# Nanobody replacements against a metal-sulfur cluster assembly factor

Target, metal-sulfur cluster assembly factor: MQPADIPTALKHRLQRIEDPEMGLSILDLGLIYGFEEKDNAVRLTMTLTSPTCPMGGLITDQVEEALAACFPGKPTEVVVTFDPPWTPERMTDDAF

Starting nanobody, numbered sequentially like the target: EVQLVESGGGLVQAGGSLRLSCVASGITLENKLTAWYRQPPGNERDWVATILGANTINADSVKGRFTVSRDNAKNTLYLQMNSLEPEDTATYYCWDKRNKIWGQGTLVTVSS

Predicted structure:
């Protein structure tokens, strides 16, 4: 369920970021919708389990930190979207 | 053979309550990711709520009105539906993530 082009180093860092409501990593939950590496910038598109998730800011801050660590000196952007909304079908098969 | 069998659907007036059950056989629901979905007439199947262990997540459209729970001794998943609205009219299905198995569905009709 993860975008195929996420660099391995970034995947490893994202795997450690957990959604406290489910106790699963954001990768296992399938929260990452896309990743783009352009000439001057890196953009990661993600979702949350709901628009009203109280831990959304904590999760997105950790994702920003992971991007900064993997791409030092490059502008980074985390875009949060709910289109499409998350469903449990996005969770990885290995999580269960 | 893994089976999920829903029950408890019926006709209820707006503002009313209903509890749906999903009895599992061939799997033990404890510590499994299971969910409720619904399919309104003429529409696609929509996710309603998910349970894994003690953790639950509801779709925003039903937050505060629906509660998912599980009775491990009866191997049964429940959906408690309160403050029902005509828009909740749908066939409700339980779903198991690991086996990708659906129940047959139970129809809930909410009248005004």
């Amino acid at each position: 369920m993860q975008p195929a082009d996420i660099p391995t180093a970034l995947k490893h860092r994202l795997q450690r970021i957990e959604d406290p409501e489910m106790g699963l990593s954001i990768l296992d939950l399938g929260l990452i919708y896309g990743f783009e590496e352009k000439d001057n910038a890196v953009r990661l598109t993600m979702t949350l389990t709901s628009p009203t998730c109280p831990m959304g800011g904590l999760i997105t801050d950790q994702v920003e930190e992971a991007l900064a660590a993997c791409f030092p000196g490059k502008p980074t952007e985390v875009v949060v979207t709910f289109d499409p909304p998350w469903t449990p079908e996005r969770m990885t098969d290995d999580a269960f | 053979e893994v089976q999920l069998v829903e029950s408890g659907g019926g006709l209820v007036q707006a503002g009313g309550s209903l509890r749906l059950s999903c009895v599992a056989s061939g799997i033990t629901l404890e510590n499994k990711l299971t969910a409720w979905y619904r399919q309104p007439p003429g529409n696609e199947r929509d996710w309603v709520a998910t349970i894994l262990g003690a953790n639950t997540i509801n779709a925003d459209s039903v937050k505060g009105r629906f509660t998912v729970s599980r009775d491990n001794a009866k191997n049964t998943l429940y959906l408690q539906m309160n403050s029902l609205e005509p828009e909740d009219t749908a066939t409700y299905y339980c779903w198991d993530k690991r086996n990708k198995i659906w129940g047959q569905g139970t129809l809930v009709t909410v009248s005004s």

All structures and binding effects here are computed, and none has been tested experimentally.

## Mutant 1

Problem: In CDR3, K97 contacts target M91 and F96 and forms a salt bridge with D93, while N99 has no steady contact. What do K97R and N99R do?

Solution: The predicted effect is negative, so the parent sequence stays. R97 keeps the salt bridge and adds a hydrogen bond to the target's T92 backbone, but stops packing on M91 and F96. That loss may matter, although R99, still without steady contact, could contribute.

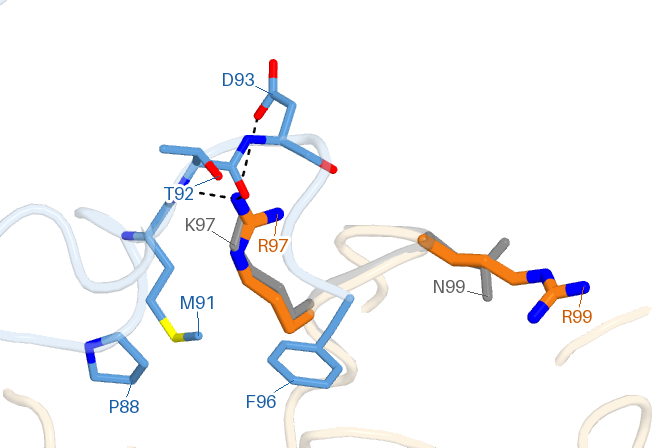
K97R and N99R near target M91, D93 and F96, with old side chains gray, new ones orange and target residues blue. Here and below, any dashes link polar atoms that lie close in one sampled model; a bond that most other predictions lack is treated as absent in the text.

## Mutant 2

Problem: L52 in CDR2 packs against target M22 and F96. How does L52G fare?

Solution: Predicted binding is far weaker. Glycine only grazes F96, and binder D60 loses target P51. Removing the side chain probably leaves this hydrophobic patch uncovered.

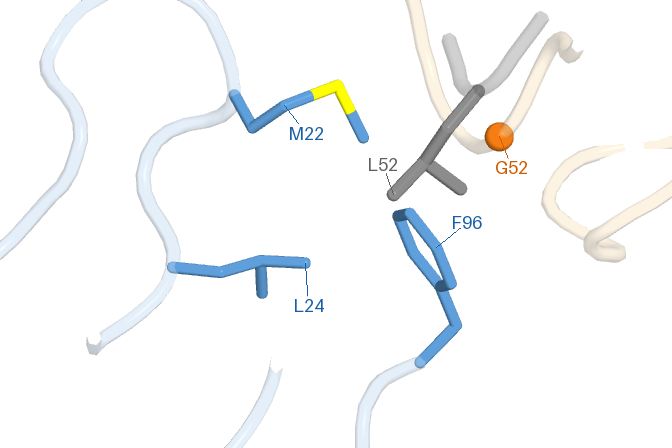
L52G beside target M22, L24 and F96.

## Mutant 3

Problem: N55 in CDR2 touches target E21 and M22, hydrogen-bonding to the M22 backbone. Does N55R change things?

Solution: The prediction is about level, and the replacement is not kept. Arginine bonds to the backbone from P20 to M22, but binder I57 loses target W86, perhaps offsetting any gain.

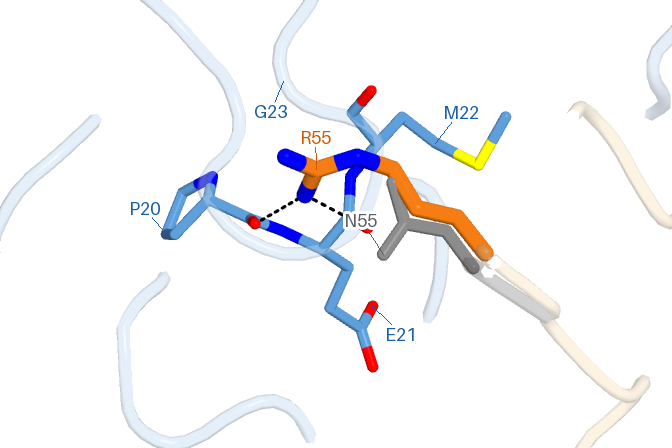
N55R beside target P20, E21 and M22.

## Mutant 4

Problem: In CDR2, L52 covers target M22 and F96, and I57 rests on M22, T49 and W86. What follows from L52Q with I57V?

Solution: This mutant comes out far behind in the prediction, with no reliable binding arrangement. Both replacements reduce hydrophobic surface, a plausible but unconfirmed cause.

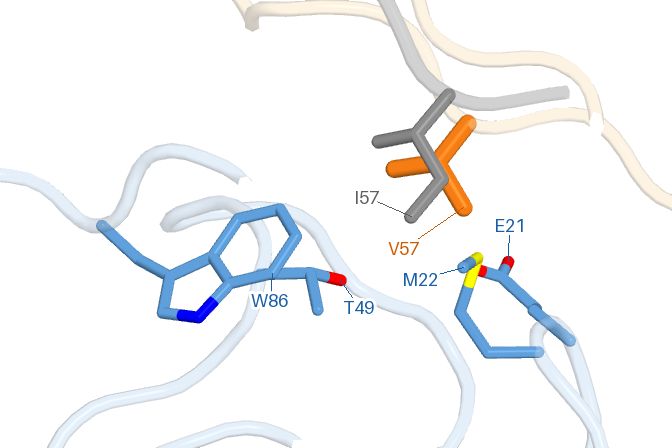
I57V near target M22, T49 and W86.

## Mutant 5

Problem: I57 lies against target M22, T49 and W86. What does the isomeric replacement I57L do?

Solution: Predicted binding is stronger, and I57L enters the parent sequence. Leucine keeps those partners and adds E21, though binder D60 loses target P51. Branching farther from the backbone may suit these target loops.

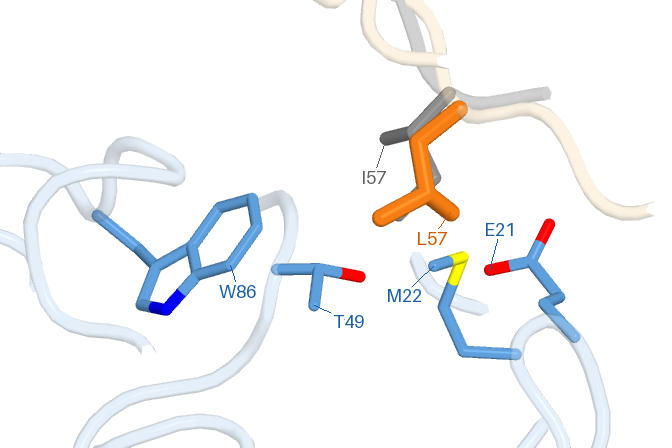
I57L among target E21, M22, T49 and W86.

## Mutant 6

Problem: K32 in CDR1 has no steady contact, and L52 now packs on target M22. How do K32R and L52Y compare?

Solution: Predicted binding is essentially unchanged, so neither is adopted here. R32 finds no lasting partner, while Y52 trades M22 for target L24 and F96, apparently an even exchange.

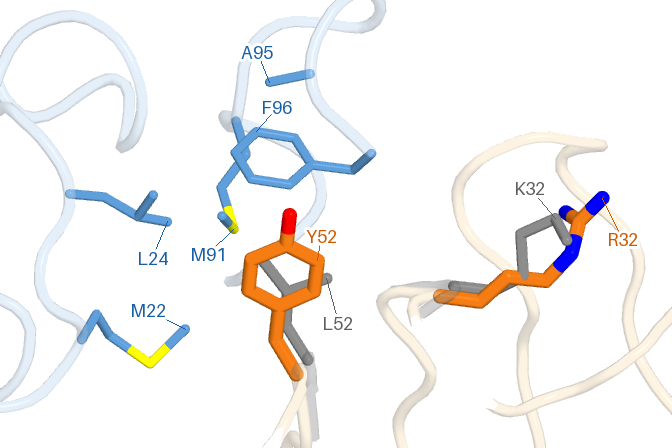
L52Y and K32R, with target M22, L24 and F96.

## Mutant 7

Problem: In CDR2, T50 touches target P88, while N55 packs on M22 and bonds to its backbone. What comes of T50I with N55R?

Solution: The predicted effect is positive, and both are carried forward. I50 reaches M22 as well as P88, and R55 keeps asparagine's contacts. Binder W47 gains a hydrogen bond to target W86's backbone, and binder L52 meets target L24. N55R was neutral earlier, which suggests that the more hydrophobic I50 helps, but T50I is never tried alone.

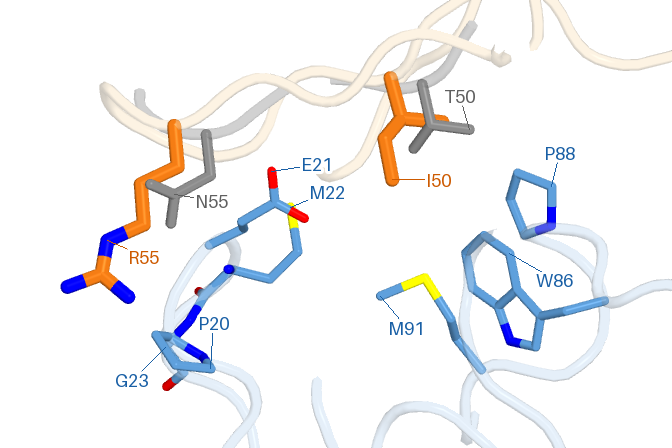
T50I and N55R near target M22, W86 and P88.

## Mutant 8

Problem: L52 now packs on target L24 and F96. K32 in CDR1 and G53 and N58 in CDR2 lack steady contacts. What do K32R, L52Y, G53R and N58S do together?

Solution: The mutant comes out ahead in the prediction and becomes the parent sequence. Y52 keeps leucine's partners, the other replacements make no lasting contact, and binder R98 gains packing on target F96. These contacts do not show which replacement is responsible.

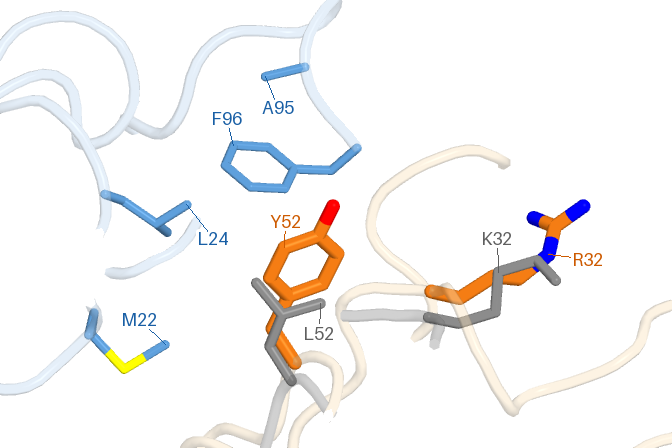
L52Y and K32R, with target L24 and F96.

## Mutant 9

Problem: L33 in CDR1 packs on target M91 and F96. R55 touches M22 and bonds to the P20 and E21 backbone. What about L33F with R55D?

Solution: Predicted binding weakens. F33 adds target P88, but D55 loses the backbone bonds and binder L57 leaves target M22 and W86. The ring's bulk or a negative charge near target E21 could be responsible.

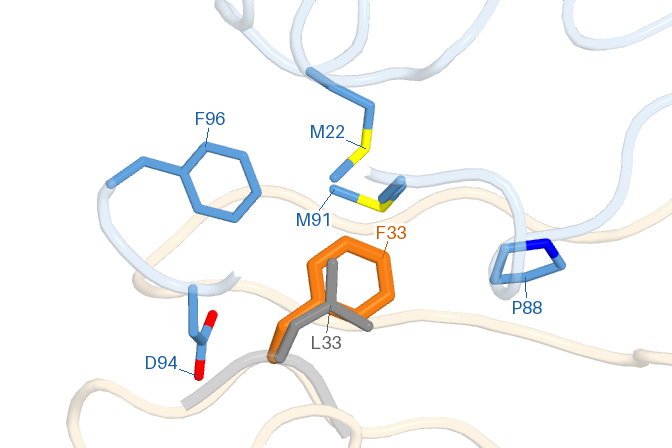
L33F near target P88, M91 and F96.

## Mutant 10

Problem: With L33 resting on target M91 and F96, what does L33F do alone?

Solution: Its predicted effect is negative even without R55D. Phenylalanine again adds P88, and binder L57 again loses target W86. The larger ring may shift the nanobody enough to disturb packing elsewhere.

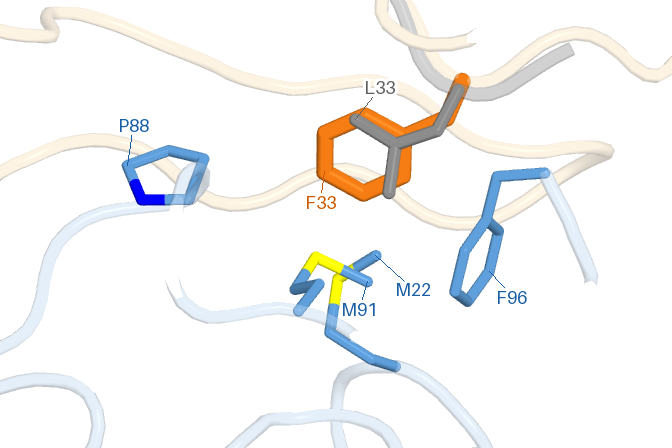
L33F beside target M22, P88, M91 and F96.

## Mutant 11

Problem: W95 in CDR3 lies against P88 and E89 in a target helix. How does W95I fare?

Solution: It falls behind in the prediction. Isoleucine makes no steady contact, probably being too short to replace the broad ring. Binder D60, K97 and R98 also lose interactions, suggesting wider loosening.

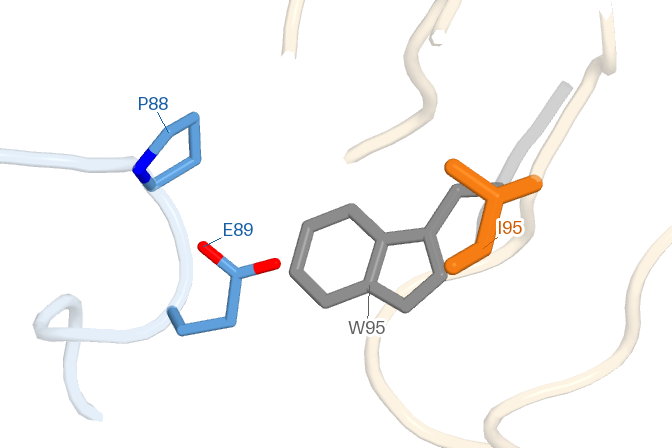
W95I beside target P88 and E89.

## Mutant 12

Problem: R55 packs on target M22 and bonds to the P20 and E21 backbone. What happens with R55K?

Solution: The predicted effect is neutral, and arginine stays. Lysine keeps only the M22 packing, so those hydrogen bonds appear dispensable.

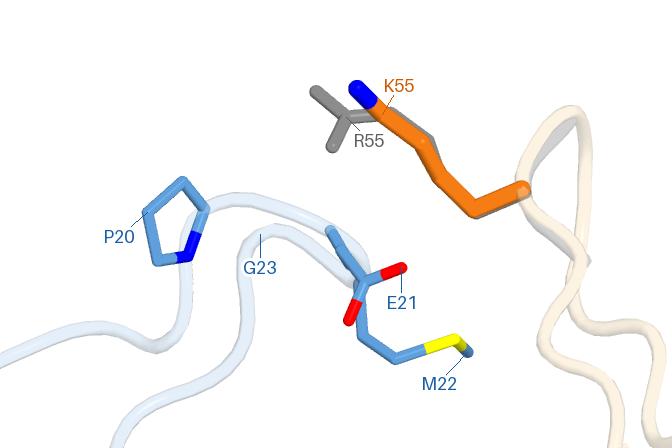
R55K beside target P20, E21 and M22.

## Mutant 13

Problem: L57 packs on target M22, T49 and W86. What does the polar replacement L57Q do?

Solution: It draws level in the prediction, and leucine stays. Glutamine instead touches E21 and hydrogen-bonds to T49, which may compensate for the lost hydrophobic packing.

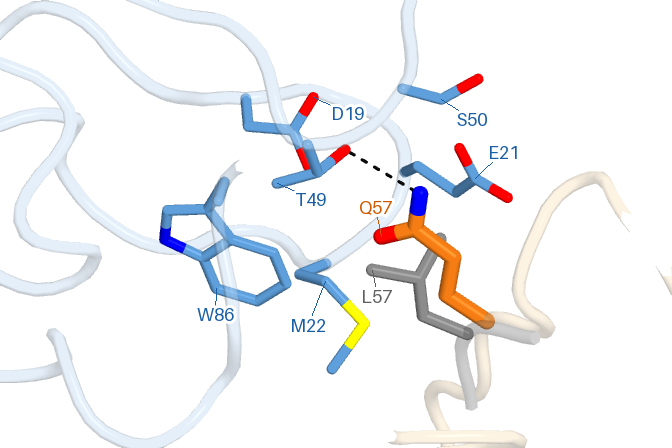
L57Q near target E21, M22, T49 and W86.

## Mutant 14

Problem: L57 contacts target M22, T49 and W86, and R98 in CDR3 leans on F96. How do L57I and R98T fare?

Solution: Predicted binding is weaker. I57 keeps leucine's partners and adds E21, but T98 has no steady contact, and binder I50 shifts from target M22 to W86. Isoleucine trailed leucine at 57 earlier, so losing F96 need not be the whole explanation.

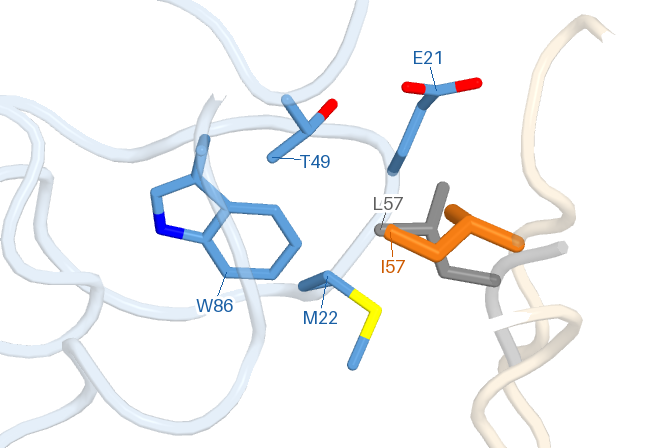
L57I among target E21, M22, T49 and W86.

## Mutant 15

Problem: L33 covers target M91 and F96, and L57 covers M22, T49 and W86. What results from L33R with L57Y?

Solution: The predicted effect is strongly negative. R33 leaves F96 for target D94 and the T92 backbone, and binder Y52 also loses F96. Y57 retains leucine's partners, adding E21 and a hydrogen bond to T49. A charge in the hydrophobic patch may be costly, though tyrosine's bulk could also matter.

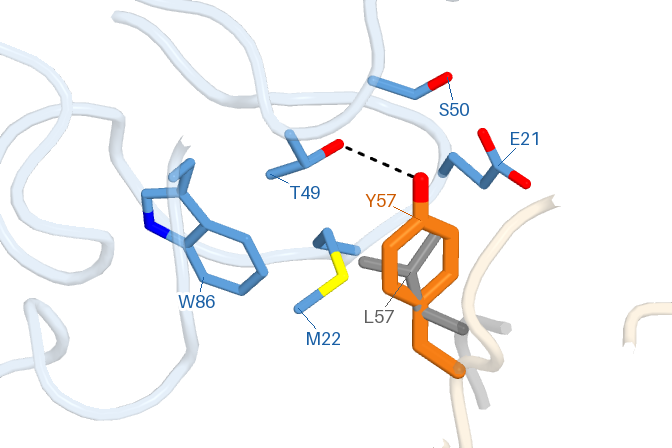
L57Y near target E21, M22, T49 and W86.

## Mutant 16

Problem: L57 spans target M22, T49 and W86. What does L57V do?

Solution: Valine comes out behind in the prediction. It touches only M22, and binder R55 loses its bond to target E21's backbone. Valine seems too short to reach T49, which both leucine and glutamine contact.

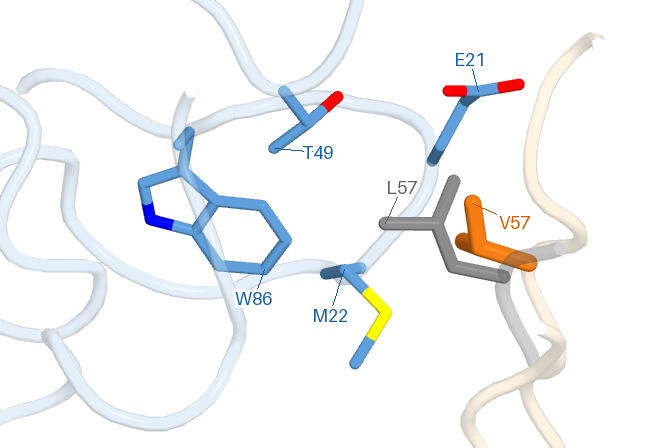
L57V near target M22, T49 and W86.

## Mutant 17

Problem: L33 packs on target M91 and F96, and I50 on M22 and P88. How do L33W and I50L fare?

Solution: Predicted binding is much weaker. L50 keeps isoleucine's partners, but W33 leaves F96 for target M22 and L24. Binder Y52 loses L24, and binder R98 loses F96. Crowding by tryptophan would fit the L33F result, although I50L may contribute.

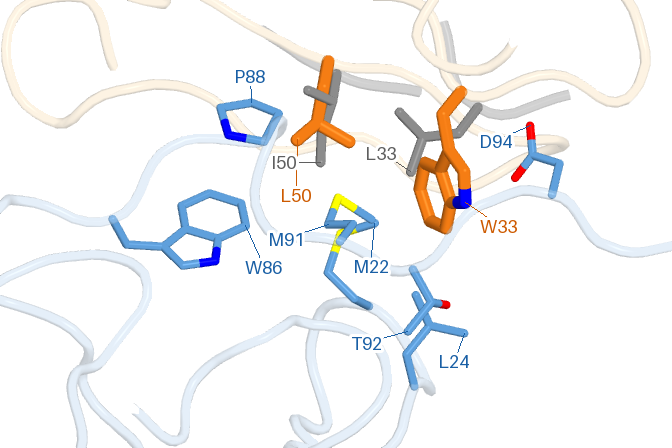
L33W and I50L near target M22, L24, P88 and M91.

## Mutant 18

Problem: L33 sits on target M91 and F96, and L57 on M22, T49 and W86. What follows from L33Y with L57V?

Solution: The pair lands far behind in the prediction. Y33 swaps F96 for target L24, binder Y52 loses F96, and V57 touches only E21 and M22. The drop exceeds that of L57V alone, suggesting that a ring at 33 adds a penalty.

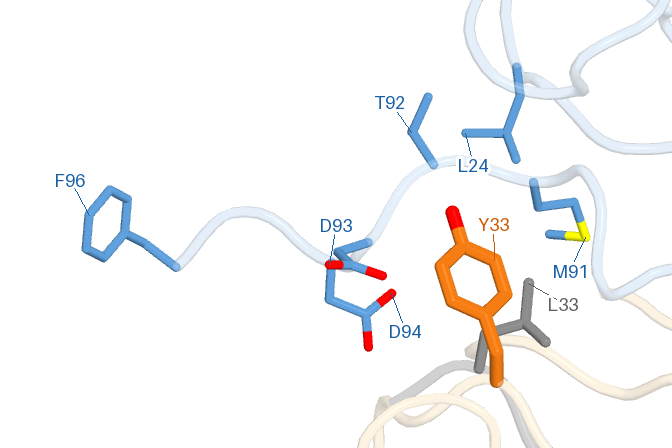
L33Y near target L24, M91 and F96.

## Mutant 19

Problem: I50 nestles against target M22 and P88. What does I50Y do?

Solution: The predicted effect is sharply negative, and modeling finds no dependable placement for the nanobody. Tyrosine may be too large for this space, though no contacts are available to confirm it.

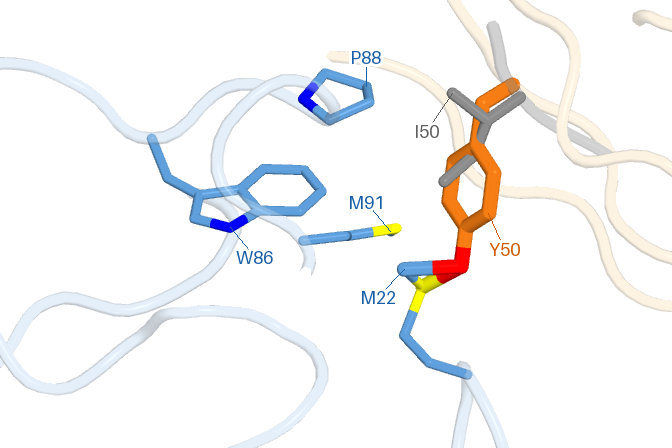
I50Y near target M22, W86, P88 and M91.

## The resulting design

Mutant 8 is the best overall, carrying K32R, T50I, L52Y, G53R, N55R, I57L and N58S. Its predicted binding is far stronger than the starting nanobody's, and its interface is modeled with confidence.

Final sequence: EVQLVESGGGLVQAGGSLRLSCVASGITLENRLTAWYRQPPGNERDWVAIIYRARTLSADSVKGRFTVSRDNAKNTLYLQMNSLEPEDTATYYCWDKRNKIWGQGTLVTVSS

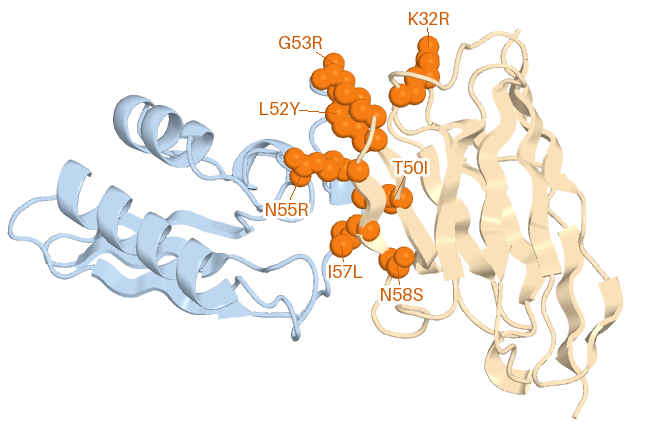
The final complex, with the target pale blue, the binder pale orange and side chains that differ from the start as orange spheres.

## What this target wants

The predictions favor close-fitting hydrophobic coverage of target M22, L24, P88, M91 and F96. The binder supplies it with leucine at 33, isoleucine at 50 and leucine or tyrosine at 52, while tryptophan at 95 covers the target's P88 and E89. Binder position 57 favors leucine or glutamine, each reaching target T49. Position 55 accepts asparagine, arginine or lysine, all touching target M22.

Around this core, binder K97 and K100 pair with target D93, and R98 rests on target F96. Framework residues Y37, W47 and D60 hydrogen-bond to the target but are never varied, so their importance is untested.

The predictions argue against larger side chains at binder positions 33 and 50, glycine at 52, valine at 57 and isoleucine at 95. Extra contacts alone do not ensure stronger predicted binding, especially when neighboring residues lose theirs.